Sequence variation in a minibinder designed against POC1 centriolar protein homolog B

The target was POC1 centriolar protein homolog B from Clupeocephala.

Target sequence used: MASVLEDPTLERHFKGHKDAVTCADFNPNQKQLATGSVDKTLMIWNLAPKGRAFRFVGHQDAITGLQFSQSGGLVASSSKDRTVRLWTPSM

Starting binder sequence: SLLNSTSKVKEIDGEEVPVMDVIMDLEDYGVDSLEDVLNSPELVKEIKEEINEFISVVKKVIKRDEELKKKKFQITFILSAGNQKLKITKPL

This is the structural model for those sequences.
Amino acid sequence: MASVLEDPTLERHFKGHKDAVTCADFNPNQKQLATGSVDKTLMIWNLAPKGRAFRFVGHQDAITGLQFSQSGGLVASSSKDRTVRLWTPSM
Amino acid sequence: SLLNSTSKVKEIDGEEVPVMDVIMDLEDYGVDSLEDVLNSPELVKEIKEEINEFISVVKKVIKRDEELKKKKFQITFILSAGNQKLKITKPL
């Protein structure tokens, strides 16, 4: 059983989803994490100590899967809305 | 941010087929026409590599999804330059 642990030396936590997180993937550059949720959104987390997180909205139902491209410049998401969407994780 | 793409489900031959349109604005490569692209082997190579990257990441996420992996999936690349368009459709 593995989970994200709170570490008192870290300045940020993976908060922002309003419902269960269903999937995650790391950018190959190891500086970003993507998470998808039952709340229909995905989040991109910049893993620097003061890094920002961005929320991406568009899916009509729970996120079921996420995948960074090999270059790390794209994220694909799948959803119970029976679609796949493409996102750019930079801004 | 959302890539310049749209997604929906269509019924084709009695089956629900997820479809995706990806718009590639070739003016971002500094050209005004499809002729300029076709006359440049370097641009053709860059465009093909980008299309393959889109296909690769979409295939990976579909393969891991219990419902989508059982369905036919179709992606259309819409290459635009000026007022010209070229569509390339690939089943996945």
């Amino acid at each position: 059983m593995a989970s994200v642990l709170e570490d008192p030396t870290l300045e940020r936590h993976f908060k922002g989803h309003k419902d269960a997180v269903t999937c995650a993937d790391f950018n190959p550059n190891q500086k970003q994490l993507a998470t998808g949720s039952v709340d229909k959104t995905l989040m991109i987390w910049n893993l620097a100590p003061k890094g920002r997180a961005f929320r991406f909205v568009g899916h009509q139902d729970a996120i079921t899967g996420l995948q960074f491209s090999q270059s790390g410049g794209l994220v694909a998401s799948s959803s119970k809305d029976r679609t796949v969407r493409l996102w750019t994780p930079s801004m | 941010s959302l890539l310049n793409s749209t997604s929906k489900v269509k019924e084709i031959d009695g089956e629900e087929v997820p479809v995706m349109d990806v718009i590639m604005d070739l003016e971002d490569y500094g050209v005004d026409s499809l002729e300029d692209v076709l006359n440049s082997p370097e641009l053709v190579k860059e465009i093909k590599e980008e299309i393959n990257e889109f296909i690769s990441v979409v295939k990976k996420v579909i393969k891991r999804d219990e419902e989508l992996k059982k369905k036919k999936f179709q992606i259309t690349f819409i290459l635009s330059a000026g007022n010209q368009k070229l569509k390339i459709t690939k089943p996945l």

All structures and effects on binding described here came from computation, and none was measured.

The first trial made the binder mutations S5→F + V61→L. S5 had only grazed target L86, whereas V61, on the binder's second helix, had nestled among target G65, L66, A76, S77 and V84. The predicted effect on binding was a severe impairment. No reliable bound arrangement emerged. Leucine may have been too large for the valine's site, although the phenylalanine could also have been responsible. The starting design remained the reference, the best design so far.

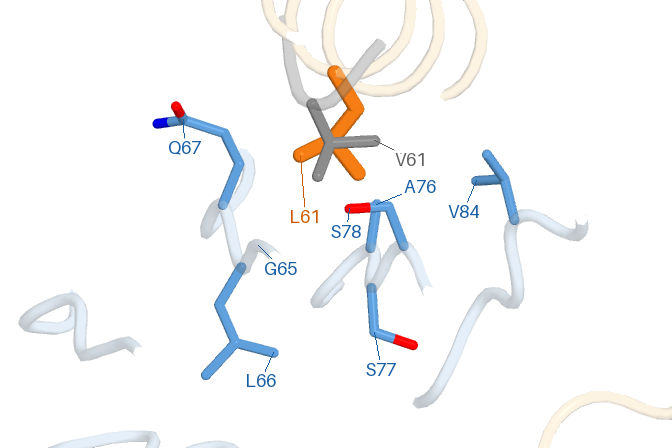
Binder V61→L among target G65, L66, A76, S77 and V84, with the old side chain in gray, the new one in orange and target residues in blue. Throughout, dashed lines are the polar contacts of just the one model drawn; the text counts only contacts that most of the models share.

The second trial combined S5→E + R64→K. Binder S5 had lain at the edge of target L86, and R64 had hydrogen-bonded to target Q67 and the L66 backbone. The variant was expected to bind more weakly than the reference and was dropped. Lysine preserved those bonds and glutamate settled against target R85, but binder V9 lost contact with target R82, suggesting that the binder's first strand had shifted unfavorably.

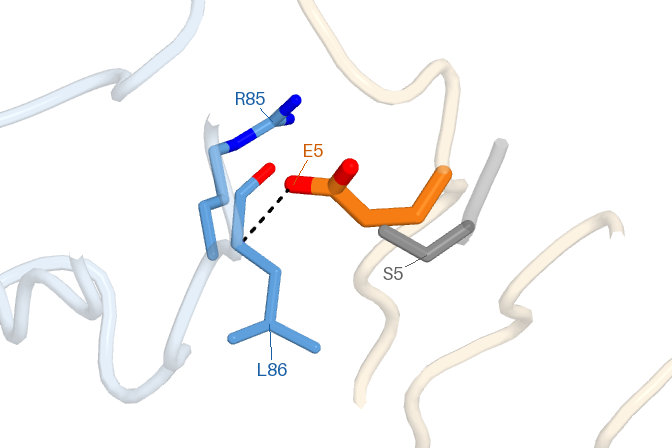
Binder S5→E beside target R85 and L86.

Next, V57→Y replaced a helix residue that had rested against target Q67, S69 and A76. When it was applied, the modelled association weakened sharply. The binder could no longer be placed with confidence, probably because the aromatic ring did not fit where the helix lay close to the target.

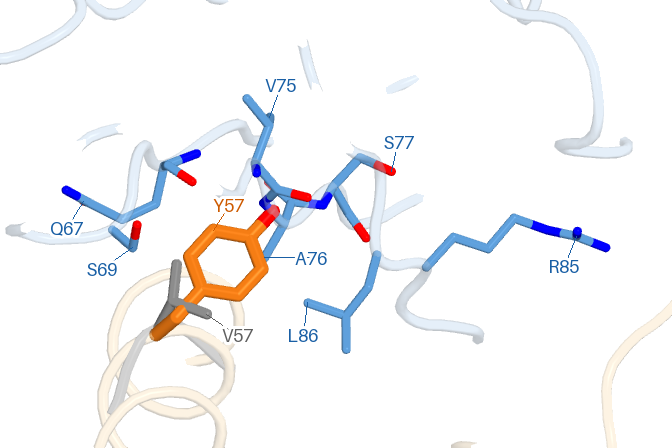
Binder V57→Y, overlaid on the reference pose, near target Q67, S69, A76 and L86.

The fourth trial, F54→I, altered a residue of the same helix that had contacted target L74 and L86. With isoleucine in place, the binder was predicted to outbind the reference. I54 retained the contact with target L74, and binder E53 gained a hydrogen bond to the backbone of target S71. A smaller hydrophobic side chain may have let the helix seat more closely. This variant became the reference.

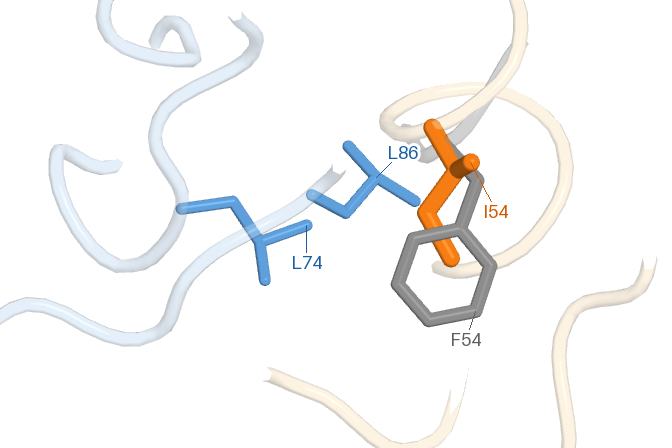
Binder F54→I with target L74 and L86.

At the binder's amino terminus, S1→G removed a side chain that had hydrogen-bonded to target T88, at a position that also touched target M91. Introduced into the reference, it did not appreciably alter computed binding, and serine was kept. Glycine maintained the backbone hydrogen bonds to target T88, so the side chain had probably contributed little.

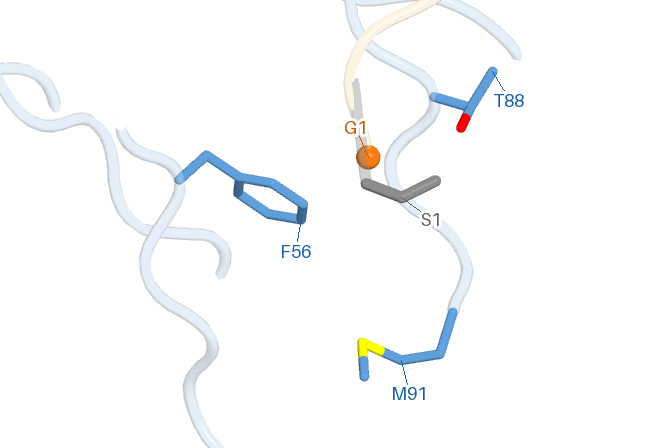
Binder S1→G near target F56, T88 and M91.

The sixth trial paired P18→E + V57→S. Binder P18, in the second strand, had skimmed target R82, while V57 had sat against target Q67, S69 and A76. A large impairment was the predicted result. The glutamate found no lasting partner, the serine made only glancing contacts, and binder S7 and V9 lost their hold on target R82, T83 and V84. Loss of the valine's nonpolar packing was a plausible cause, but the mutations were not separated.

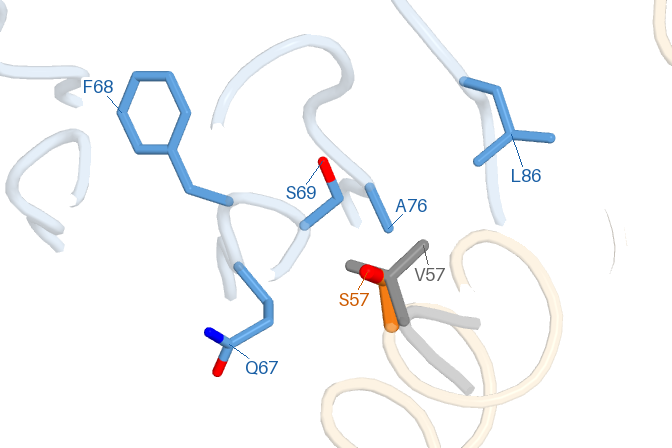
Binder V57→S among target Q67, F68, S69 and A76.

In V9→W + E16→Y, both original binder residues had engaged target R82, V9 through packing and E16 through a salt bridge. The variant was expected to bind on a par with the reference and was not retained. Tryptophan lay against R82 and hydrogen-bonded to its backbone, while tyrosine made no stable contact and binder E67 took over the salt bridge. Binder D65 lost its bond to target S78, and L68 its contact with R82. Gains and losses may have cancelled.

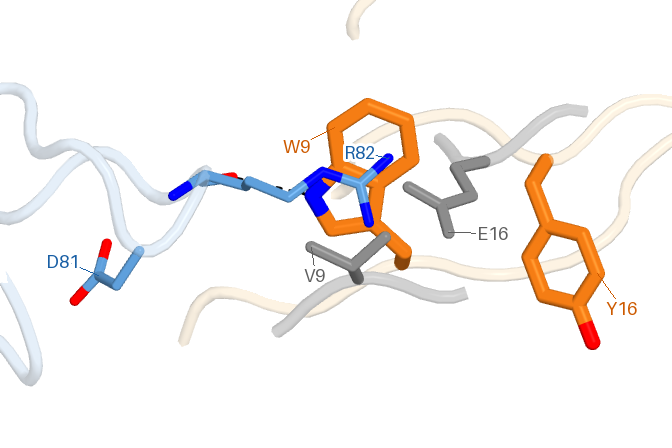
Binder V9→W + E16→Y around target D81 and R82.

The eighth trial, E53→T, changed a helix residue that had hydrogen-bonded to target S69 and S71. When it was applied, predicted binding persisted essentially unchanged, and the reference stood. Threonine only brushed target S69 and L74, and binder I54 drew away from L74. The glutamate's bonds may have been worth little because water could satisfy the same groups.

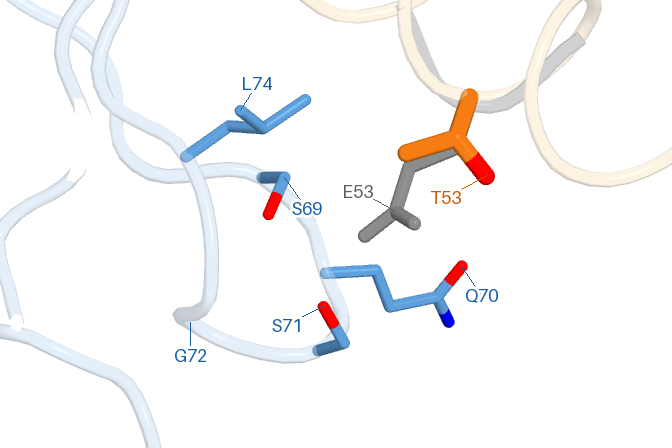
Binder E53→T near target S69, S71 and L74.

The ninth trial introduced D65→L in the loop after the binder's second helix, where aspartate had hydrogen-bonded to target T64 and S78. With leucine in place, the modelled binder fell far short of the reference. No dependable complex was obtained. Leucine could not accept hydrogen bonds from those target hydroxyls, so an anchor had probably been removed.

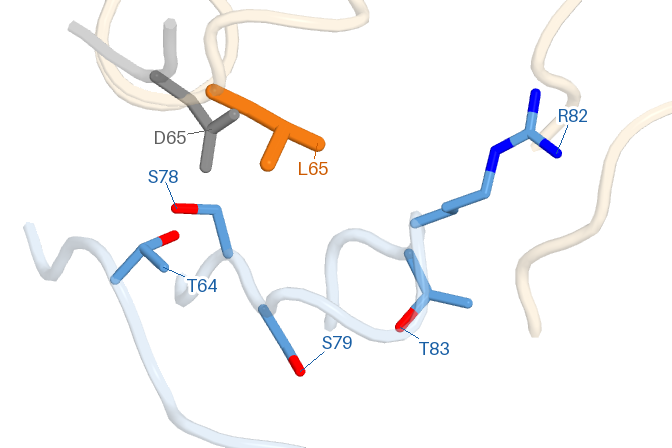
Binder D65→L near target T64, S78, S79 and R82.

The tenth trial made V57→Q + L68→T. Binder V57 had fitted against target Q67, S69 and A76, and L68 had leaned on target R82. Swapped into the reference, the pair greatly impaired computed binding and left the binder without a well-defined position. The threonine's share was unknown, but larger, smaller and polar replacements of V57 had now all accompanied heavy losses, suggesting a need for a compact nonpolar side chain.

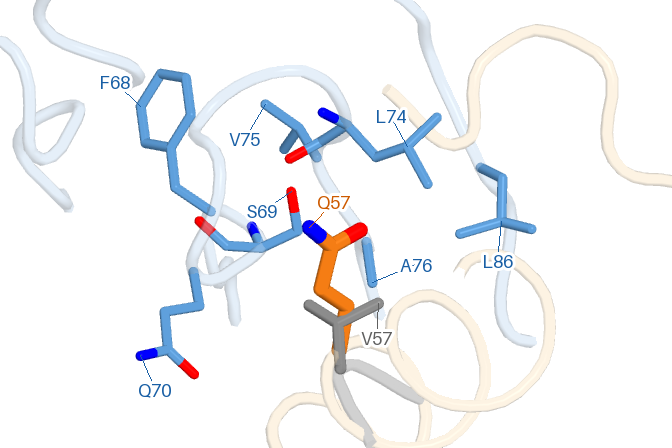
Binder V57→Q, overlaid on the reference pose, near target F68, S69, L74 and A76.

The eleventh trial was L3→M + S7→T. Binder L3 had touched target L74 and L86 and paired with the L86 backbone, while S7 had contacted target T83 and hydrogen-bonded to the V84 backbone. The predicted effect was roughly neutral, and neither mutation was kept. Methionine gave up L74 but preserved the interactions with L86, and threonine reproduced those of serine, which probably explained the tolerance.

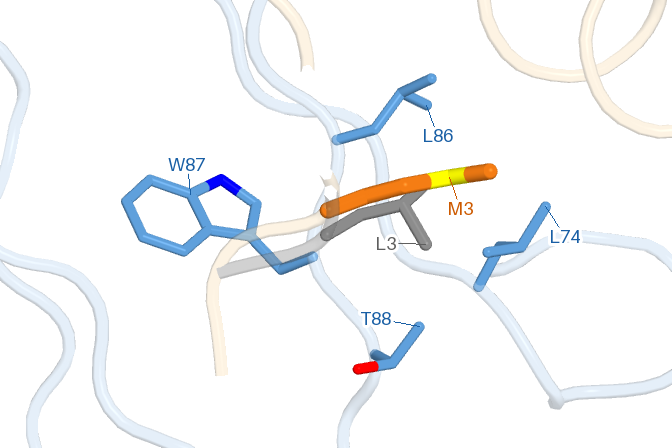
Binder L3→M with target L74, L86, W87 and T88.

The twelfth trial joined L3→I + P18→L, replacing the leucine that had lain against target L74 and L86 and the proline at the fringe of target R82. The variant was expected to bind more strongly than the reference and replaced it. Isoleucine held only target L74, and the new leucine lightly touched target R82 and V84. Binder S7, M20 and F73 lost packing against target T83, R85 and V84, respectively, and binder K71 approached the similarly charged R82. These contacts did not explain the gain, and neither mutation could be credited alone.

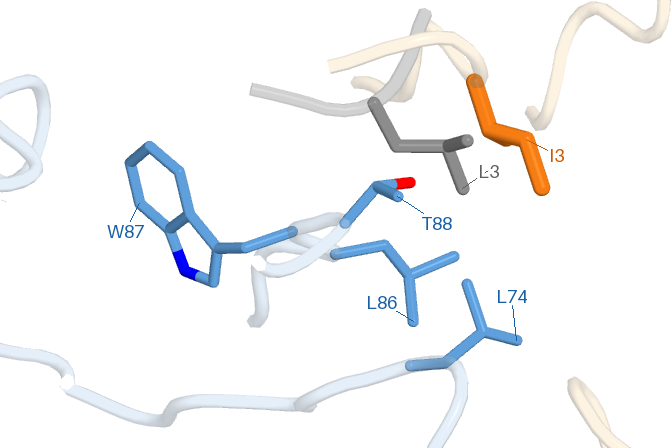
Binder L3→I with target L74, L86, W87 and T88.

The thirteenth trial, D65→N, substituted an amide for the carboxylate that had bonded to target T64 and S78. When it was applied, modelled binding weakened greatly. Asparagine bonded only to T64. Binder S5 and T6 gained hydrogen bonds to target L86 and R85, respectively, but binder V58 and V61 parted from target V84, and V9 from R82. Together with the leucine result, this suggested that the site needed a charged hydrogen-bond acceptor, and that similar shape was insufficient.

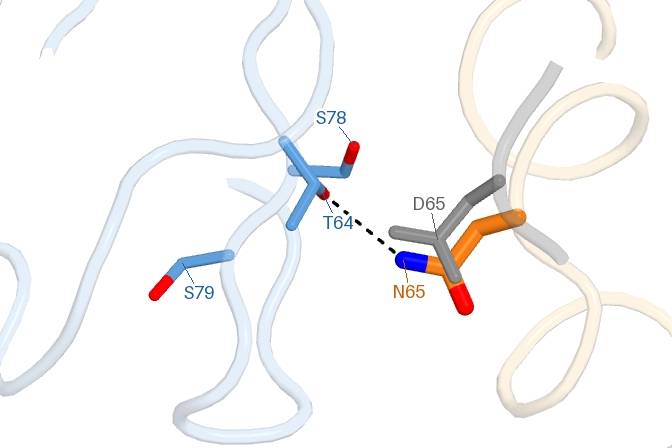
Binder D65→N beside target T64, S78 and S79.

In I62→M + K71→L, the binder's isoleucine had rested on target V84 and its lysine had stood near target R82. With both mutations in place, the binder was predicted to match the reference, which was retained. The new side chains scarcely reached those partners, and binder V58 lost contact with target L86. Poorer packing may have offset any relief of charge repulsion.

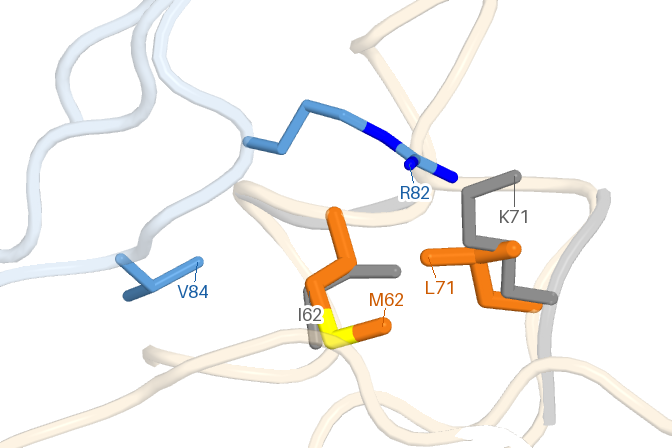
Binder I62→M + K71→L near target V84 and R82.

The fifteenth trial, E67→D, shortened a binder loop residue that had no persistent partner on the target. Placed in the reference, it left computed binding about the same and was not adopted. Aspartate formed a salt bridge with target R82, whose benefit may have been balanced by the cost of desolvating the charges.

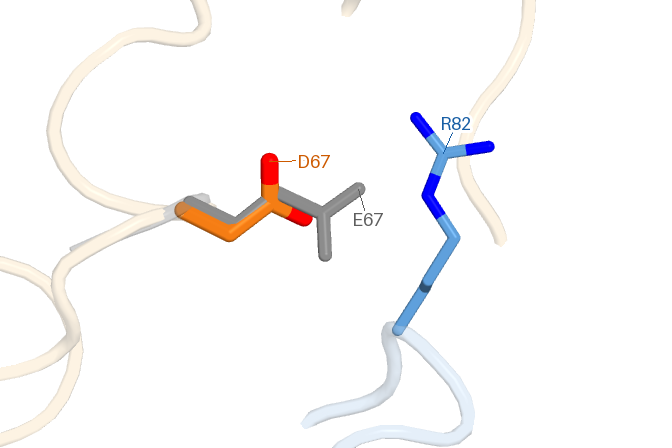
Binder E67→D with target R82.

The sixteenth trial, D13→N, neutralized a residue in another binder loop, which had likewise made no lasting contact. The prediction was for no appreciable effect, and the mutation was not kept. Asparagine also stayed clear of the target, so the position was probably too remote to matter.

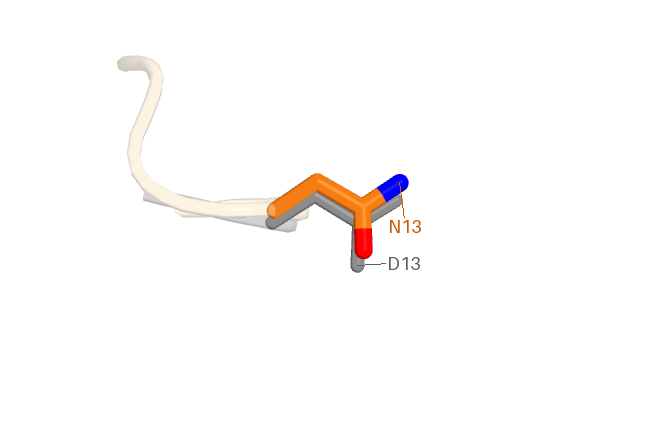
Binder D13→N, with no target residue near enough to be drawn.

The best design overall was that of the twelfth trial, carrying L3→I + P18→L + F54→I. It was predicted to bind far better than the starting design, and its interface was modelled with confidence.

Final binder sequence: SLINSTSKVKEIDGEEVLVMDVIMDLEDYGVDSLEDVLNSPELVKEIKEEINEIISVVKKVIKRDEELKKKKFQITFILSAGNQKLKITKPL

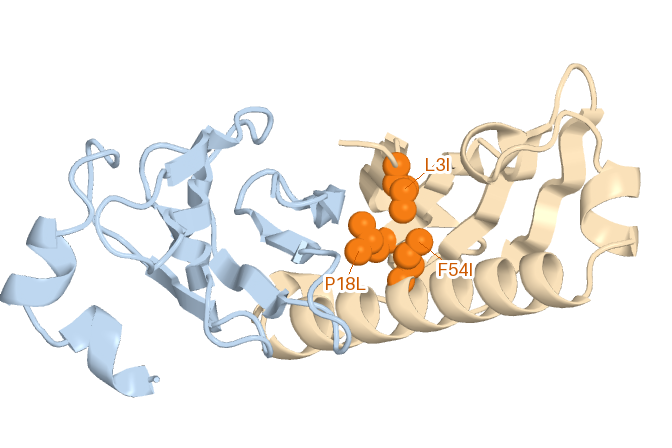
The whole final complex, with the target in pale blue, the binder in pale orange and side chains that differ from the start as orange spheres.

Taken together, the predictions favored a binder helix presenting modestly sized hydrophobic side chains to the target's strands. Binder V57 fitted against target Q67, S69 and A76, and binder V61 against target G65, L66, A76, S77 and V84, with binder V58 and I62 adding packing around V84. Isoleucine was preferred to phenylalanine at binder position 54, beside target L74 and L86. Just beyond the helix, the clearest polar requirement was binder D65, whose carboxylate linked target T64 and S78. Binder I3 and L18 were favored as a pair, for reasons the contacts left unclear.

The predictions argued against bulky or polar residues at binder position 57, against neutralizing D65, and, less certainly, against enlarging V61 or changing S5 and R64, which were mutated only in pairs. They were tolerant at binder positions 1, 13, 53 and 67, and the variants that added a hydrogen bond or salt bridge to target R82 brought no net gain. What they favored above all was close aliphatic packing along the helix, with an aspartate anchoring its end.